Engineer: How does a binder grip a surface of strands and a loop, where greasy side chains sit among charged and polar ones? That is the site here, on a bacterial 2Fe-2S ferredoxin-type domain-containing protein, and the binder is a nanobody.

Target: MPAISVTWVLPDGNSRTADVQEGHNLMEAAVSNGIAGISGDCGGALACATCHVAVLEGSESAKTCGEMEDDMLDMVDGERSETSRLSCQLIASSDLDGIVLRIP

Starting nanobody: QVQLVESGGGSVQAGGSLRLSCAASGQTSSLFAMGWFRQAPGKEREGVAALLPRYGLTYYADSVKGRFTVSLDNAKNTVYLQMNSLKPEDTALYYCAADSSILDEVFDAEQYKYWGQGTQVTVSA

Predicted complex (target, then binder):
């Protein structure tokens, strides 16, 4: 079963690392691993911004988003950064192995 | 493979300031976390401030927030702890620590592999 390593850096500086099966989005992975601060209220439908993360380390494709996601990111409660993403739009694949995300 | 040397400790009156330095040498590019810990006589060692040097992220214990600032000079591989508005309860032996692994608790001293020798800070009333 191909899986990738994903690390979440929490707001208190503590970190969690988990294996995520390819094909799963990183919001679902965060929820299933009990990561505080990620909820995904709209289920990945780009109608909310409750899965907001910043990409601290990862491929350049992980740090950029499309127009609809960009619009949703302007509505986040916390501060949007240059590498902000909605983690429901990040799909586990070999490109993302070793990705490090910050929970704002 | 990483060596840490603290400096900058001393005695000051309450309300004063000190800046501690932690010079790192060796394979410092592999470090994930660096932290400042302190231990007062008769008390357990406690985390004070931490830094994730690769990402420039900083964290503070509640007791020092707003008074202490941690920063990094990458060119000198040196971490600073600026301590302002010092109080007698800040009196302690201050240690610099570092580790190359991802830490699930950034203020857990037992997760840090590399330690300096400590520098004494004494704050008189």
């Amino acid at each position: 079963m191909p899986a990738i390593s994903v690390t979440w850096v929490l707001p208190d500086g503590n970190s969690r690392t988990a294996d995520v099966q390819e094909g799963h989005n990183l919001m679902e992975a965060a929820v299933s691993n009990g990561i505080a601060g990620i909820s995904g209220d709209c289920g990945g439908a780009l109608a909310c911004a409750t899965c907001h993360v910043a990409v601290l380390e990862g491929s350049e494709s992980a740090k950029t988003c499309g127009e609809m996601e960009d619009d949703m990111l302007d509505m986040v409660d916390g501060e949007r950064s240059e590498t902000s993403r909605l983690s429901c739009q990040l799909i586990a694949s070999s490109d993302l192995d070793g990705i490090v995300l910050r929970i704002p | 493979q990483v060596q840490l040397v603290e400096s900058g400790g001393g005695s000051v009156q309450a309300g004063g300031s000190l800046r501690l330095s932690c010079a790192a040498s060796g394979q410092t590019s592999s470090l994930f976390a660096m932290g400042w810990f302190r231990q007062a006589p008769g008390k357990e060692r406690e985390g004070v401030a931490a830094l994730l040097p690769r990402y420039g992220l900083t964290y503070y214990a509640d007791s020092v927030k707003g008074r202490f600032t941690v920063s990094l000079d990458n060119a000198k591989n040196t971490v600073y702890l600026q301590m302002n508005s010092l109080k007698p309860e800040d009196t302690a032996l201050y240690y610099c620590a570092a580790d190359s692994s991802i830490l699930d608790e950034v203020f857990d001293a037992e997760q840090y592999k590399y330690w300096g020798q400590g520098t004494q800070v004494t704050v008189s009333a």

Analyst: It has to balance nonpolar packing with hydrogen bonds and charge pairing. Every structure here is modelled, so every effect on binding is a prediction. Numbering runs sequentially along each chain, without an antibody scheme.

Engineer: The nanobody's Glu105, in CDR3, only grazes the target's Asn14. Is E105R worth synthesizing for tighter binding?

Analyst: Probably not; predicted binding looks unchanged. Arg105 grazes the same residue, which suggests that charge matters little at this fringe. The starting design remains the current lead.

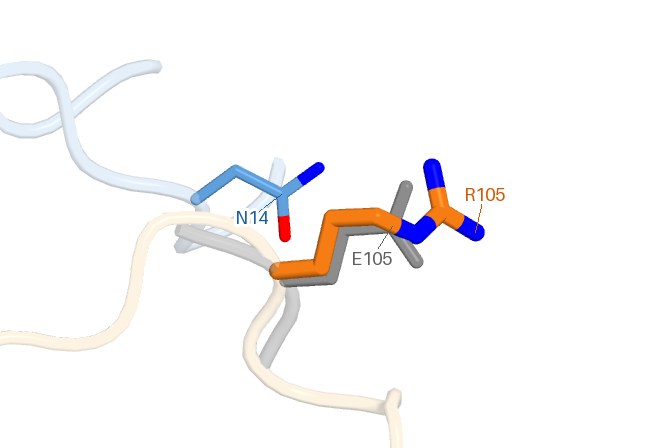
E105R beside the target's Asn14, with the old side chain gray, the new one orange and target residues blue. These views use one predicted model apiece and draw its polar contacts as dashes; the text counts only contacts that most of the models share.

Engineer: Next door, Val106 rests on the target's Gly13 and makes a backbone hydrogen bond to Asn14. Does V106I increase binding, decrease it or leave it unchanged?

Analyst: Predicted binding increases, and this becomes the current lead. Ile106 keeps the same contacts, so they don't explain the gain. Its extra carbon may fit more snugly against glycine, which has no side chain covering its backbone.

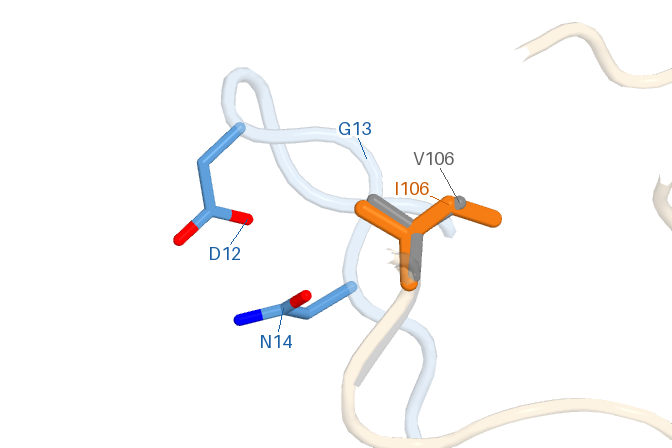
V106I with the target's Asp12, Gly13 and Asn14.

Engineer: Leu57, in CDR2, lies against the target's Arg102. Is L57I affinity-enhancing, affinity-reducing or neutral?

Analyst: Strongly affinity-reducing in the prediction, so Leu57 stays. The variant has no reliable docked arrangement, leaving the cause uncertain. Isoleucine branches closer to the backbone than leucine, and that shape may not fit here.

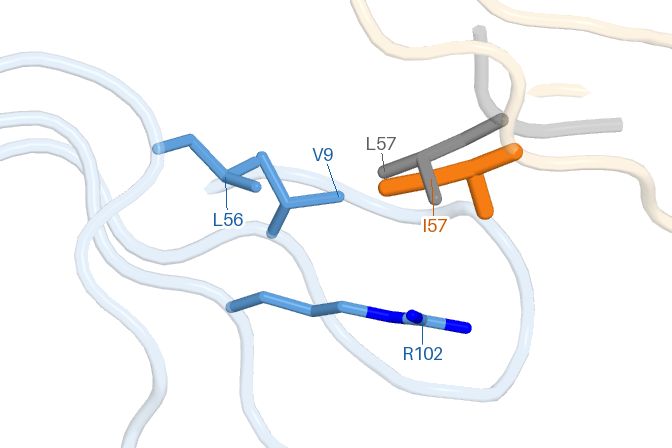
L57I with the target's Val9, Leu56 and Arg102.

Engineer: With Ile106 in place, Glu105 still just brushes the target's Asn14. Would E105R be worth making in this background?

Analyst: Probably not; computed binding is about the same. Arg105 remains peripheral, and the nanobody's Asp104 gains a backbone-to-backbone hydrogen bond with the target's Ser15, without evident benefit. Glu105 stays.

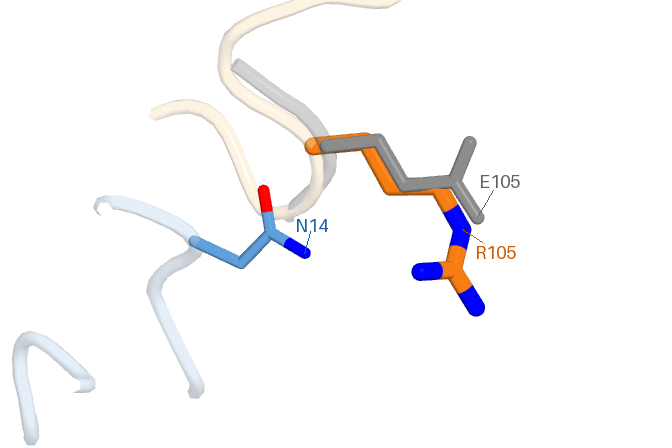
E105R in the Ile106 background, beside the target's Asn14.

Engineer: Phe32, in CDR1, makes only glancing contact with the target's Ser15. How would you classify the effect of F32L?

Analyst: Unchanged, by prediction, so it isn't adopted. Leu32 has no lasting target contact. In CDR3, Ile102 trades the target's Thr7 for Val100, while Leu103 and Asp104 add backbone hydrogen bonds to the target's Ser15. The phenyl ring apparently contributes little.

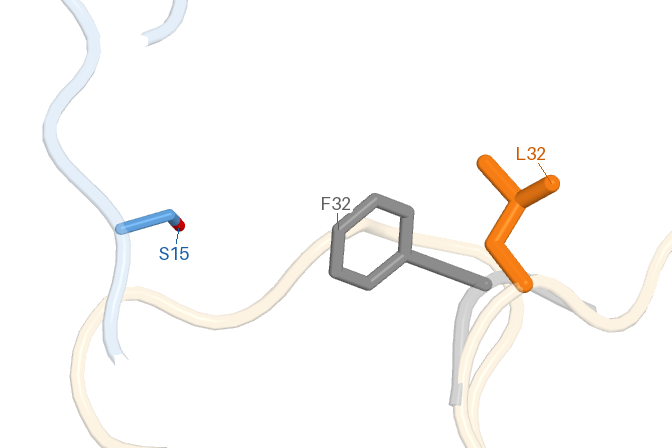
F32L near the target's Ser15.

Engineer: Arg54, in CDR2, forms a salt bridge with the target's Glu57. Does R54Y enhance affinity, reduce it or neither?

Analyst: It sharply reduces predicted affinity and is dropped. Tyr54 finds no stable partner. The nanobody's Asp104 gains a backbone bond to Ser15, and Glu105 settles against Asn14, but neither compensates. The likely cost is the lost charge pair, which neutral tyrosine cannot replace.

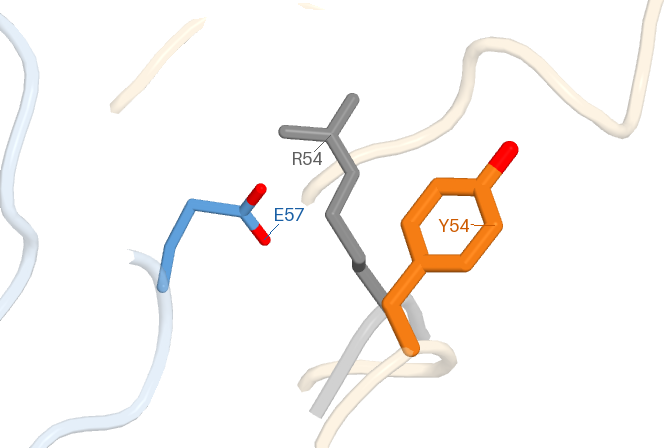
R54Y near the target's Glu57.

Engineer: Ile106 covers the target's Gly13 and keeps the backbone bond to Asn14. Is I106L worth synthesizing?

Analyst: Probably not; modelled binding hardly moves, so Ile106 stays. Leu106 preserves both contacts, and the nanobody's Tyr55 adds packing against the target's Glu57. Either isomer seems acceptable, suggesting that nonpolar size matters more here than branching.

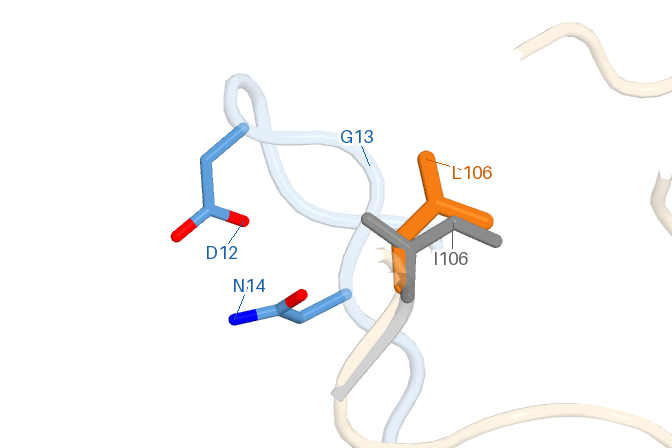
I106L with the target's Asp12, Gly13 and Asn14.

Engineer: Back at Phe32, which skims the target's Ser15, does F32V raise binding, lower it or leave it alone?

Analyst: Predicted binding is unchanged, as is the current lead. Val32 makes no consistent contact. The nanobody's Ile102 picks up the target's Val100, and Leu103 and Asp104 add backbone bonds to Ser15. Shrinking a side chain that hardly touches presumably costs little.

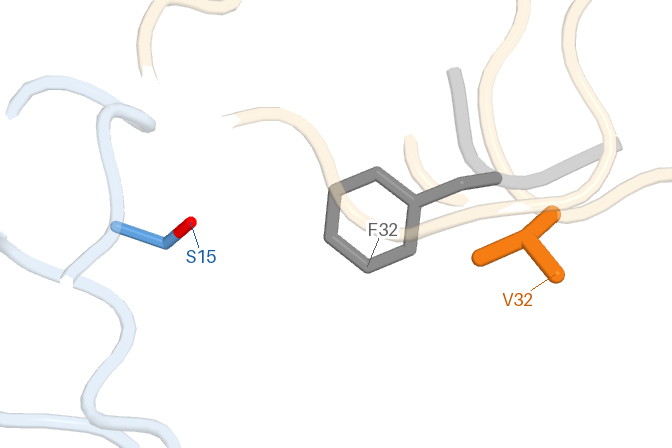
F32V near the target's Ser15.

Engineer: And how do you classify F32I, replacing that same light touch on Ser15?

Analyst: Neutral for predicted affinity, so it isn't kept. Ile32 also fails to engage, probably for lack of reach. Elsewhere, the nanobody's Tyr55, Ile102 and Leu103 add contacts with the target's Glu57, Val100 and Ser15, respectively, to no clear advantage.

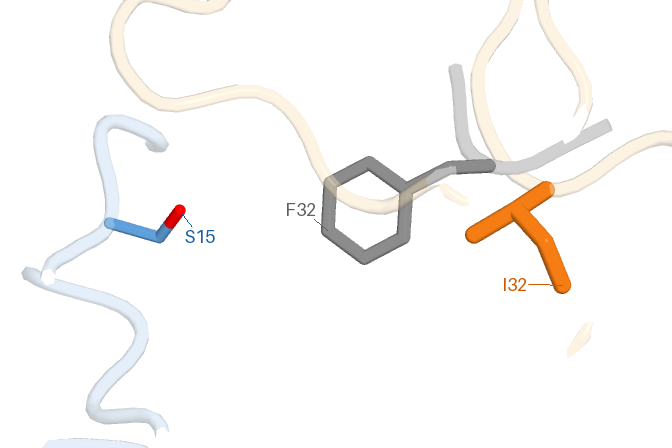
F32I near the target's Ser15.

Engineer: Tyr55, in CDR2, sits against the target's Leu56 and Val100 and hydrogen-bonds to Glu57. Is Y55Q worth making?

Analyst: No, it is predicted to bind far worse, and Tyr55 stays. No trustworthy binding geometry emerges. Glutamine can donate hydrogen bonds, but its flexible, polar side chain is probably a poor substitute for a ring on two hydrophobic residues.

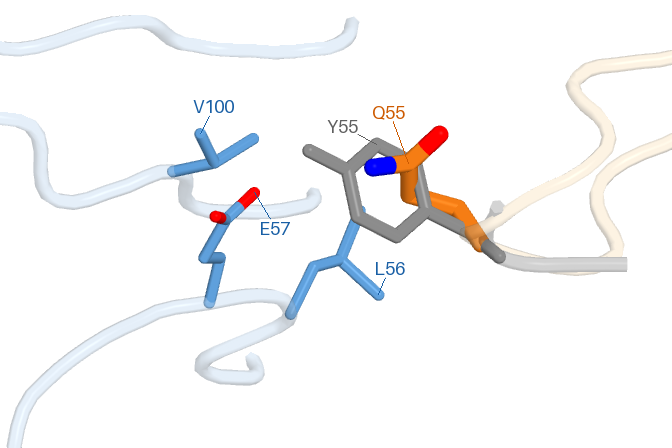
Y55Q, laid onto the earlier design's pose, with the target's Leu56, Glu57 and Val100.

Engineer: Phe32 still has only its faint contact with the target's Ser15. Is binding increased, decreased or unchanged by F32W?

Analyst: Increased, in the prediction, making this the current lead, with Trp32 and Ile106. Trp32 presses against the target's Val9. The larger indole plausibly reaches a hydrophobic surface that phenylalanine and the aliphatic replacements miss. The nanobody's Tyr55 also gains packing on Glu57, but neutral variants share that change.

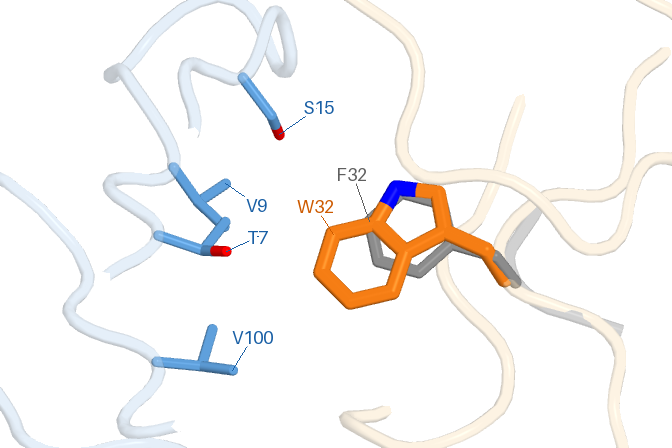
F32W with the target's Thr7, Val9, Ser15 and Val100.

Engineer: Tyr59, in CDR2, lies across the target's loop residue Asp12 and the adjacent Gly13. Is Y59H affinity-enhancing, affinity-reducing or neutral?

Analyst: Affinity-reducing, as modelled, so Tyr59 stays. His59 touches both residues and even hydrogen-bonds to the Gly13 backbone, but the nanobody's Leu57 loses a contact it has in the current lead with the target's Leu56. The new bond apparently cannot make up for a smaller ring and looser packing nearby.

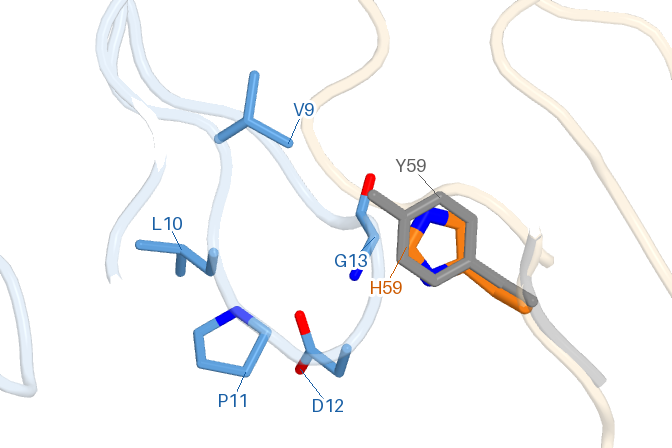
Y59H beside the target's stretch from Val9 to Gly13.

Engineer: Tyr55 now contacts the target's Leu56, Glu57 and Val100, with its hydrogen bond to Glu57. Should I synthesize Y55F for tighter binding?

Analyst: Probably not; expected binding is about level, and the current lead stands. Phe55 loses the hydrogen bond but keeps the packing on all three. This substitution removes only the hydroxyl, so the ring seems to do most of the work.

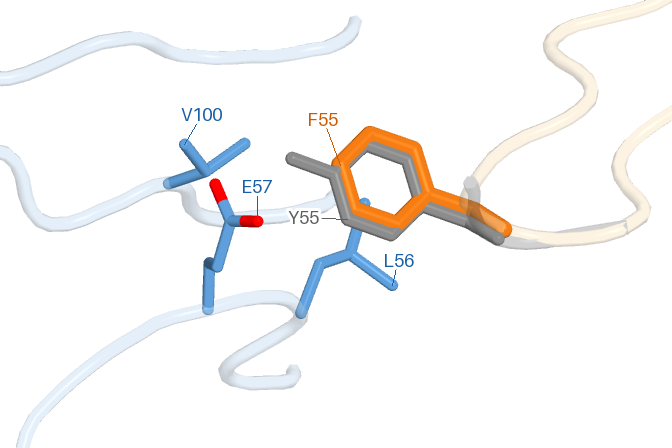
Y55F with the target's Leu56, Glu57 and Val100.

Engineer: What about Y55G, at that same tyrosine over Leu56, Glu57 and Val100: increased, decreased or unchanged?

Analyst: Predicted binding is greatly decreased, so it is set aside. Gly55 scarcely reaches Leu56. The nanobody's Trp32 picks up Val100, but that evidently cannot replace the missing ring. Glycine may also make the loop floppier.

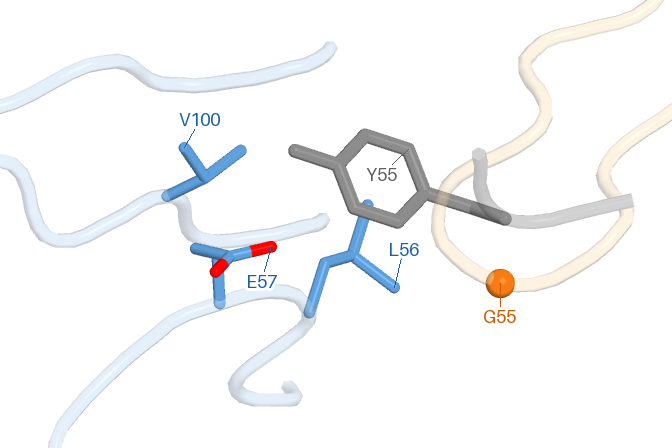
Y55G with the target's Leu56, Glu57 and Val100.

Engineer: Returning to Tyr59, on the target's Asp12 and Gly13, which affinity class does Y59V fall into?

Analyst: Affinity-reducing, by prediction, and it isn't carried forward. Val59 keeps Asp12 but loses Gly13. A short, branched side chain probably cannot cover this turn as a broad ring does.

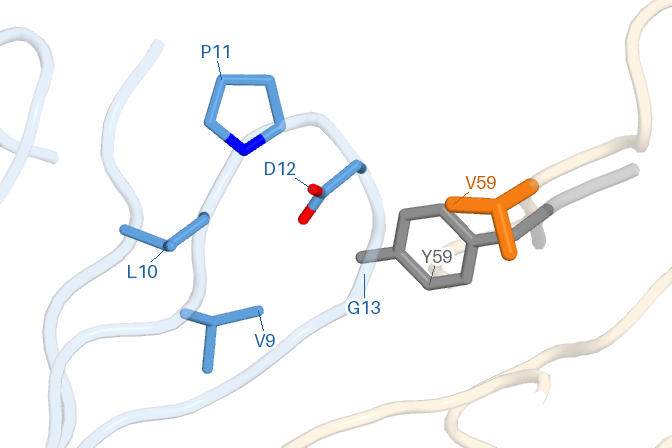
Y59V beside the target's stretch from Val9 to Gly13.

Engineer: Is Y59N, replacing the same ring over Asp12 and Gly13, worth synthesizing?

Analyst: No, it probably binds worse in the prediction, so Tyr59 remains. Asn59 touches Asp12 and hydrogen-bonds to its backbone, but lets go of Gly13. The nanobody's Leu52 and Leu57 also lose their hold on the target's Val9 and Leu56, respectively. As with histidine, a new hydrogen bond seems a poor trade for coverage.

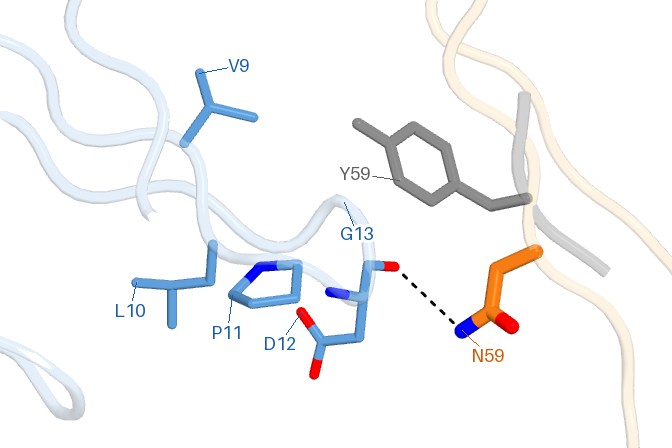
Y59N beside the target's stretch from Val9 to Gly13.

Engineer: Tyr55 spans the target's Leu56, Glu57 and Val100. How would you classify the effect of Y55V?

Analyst: A large decrease in computed binding, so the current lead holds. Val55 retains only Leu56, and the nanobody's Leu52 loses the target's Val9. Being hydrophobic is apparently not enough; the position seems to need a ring's breadth.

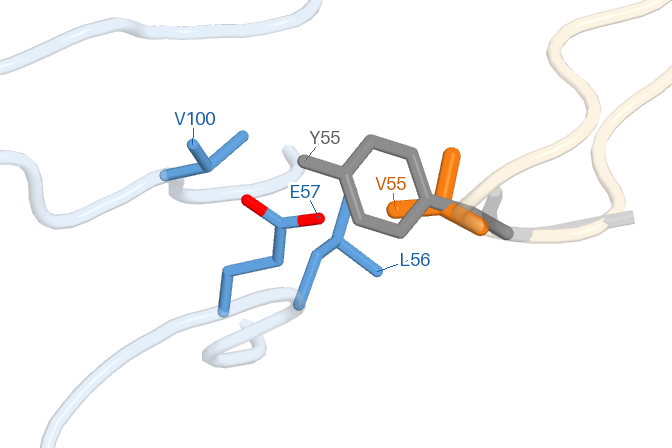
Y55V with the target's Leu56, Glu57 and Val100.

Engineer: Which design comes out best overall?

Analyst: The one carrying V106I and F32W. It is predicted to bind far better than the starting nanobody, though confidence in its modelled interface is only moderate.

Final nanobody: QVQLVESGGGSVQAGGSLRLSCAASGQTSSLWAMGWFRQAPGKEREGVAALLPRYGLTYYADSVKGRFTVSLDNAKNTVYLQMNSLKPEDTALYYCAADSSILDEIFDAEQYKYWGQGTQVTVSA

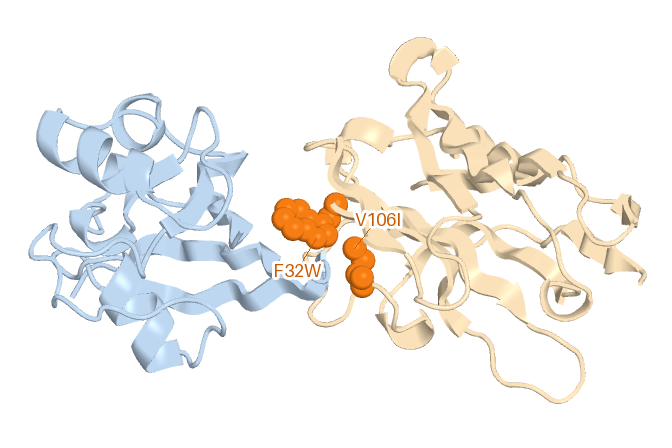
The whole final complex, with the target pale blue, the nanobody pale orange and the side chains that differ from the start as orange spheres.

Engineer: So what does this target want from a binder?

Analyst: The predictions favor broad, well-fitted packing alongside a salt bridge. In CDR2, they favor Arg54 paired with the target's Glu57, tyrosine or phenylalanine at 55 over the target's Leu56 and Val100, Leu57 against the target's Leu56 and Arg102, and Tyr59 across Asp12 and Gly13. They also favor tryptophan at 32, reaching the target's Val9, and isoleucine or leucine at 106, over Gly13. The nanobody's Leu52 on Val9, Ile102 on Thr7 and Leu103 backbone bond to Ser15 complete the interface, though their importance is untested.

Reversing the charge at 105 or putting aliphatic residues at 32 offers no predicted gain. The predictions argue against giving up the salt bridge, putting isoleucine at 57, or replacing the tyrosines at 55 and 59 with much smaller or more polar side chains, even ones that bring a new hydrogen bond.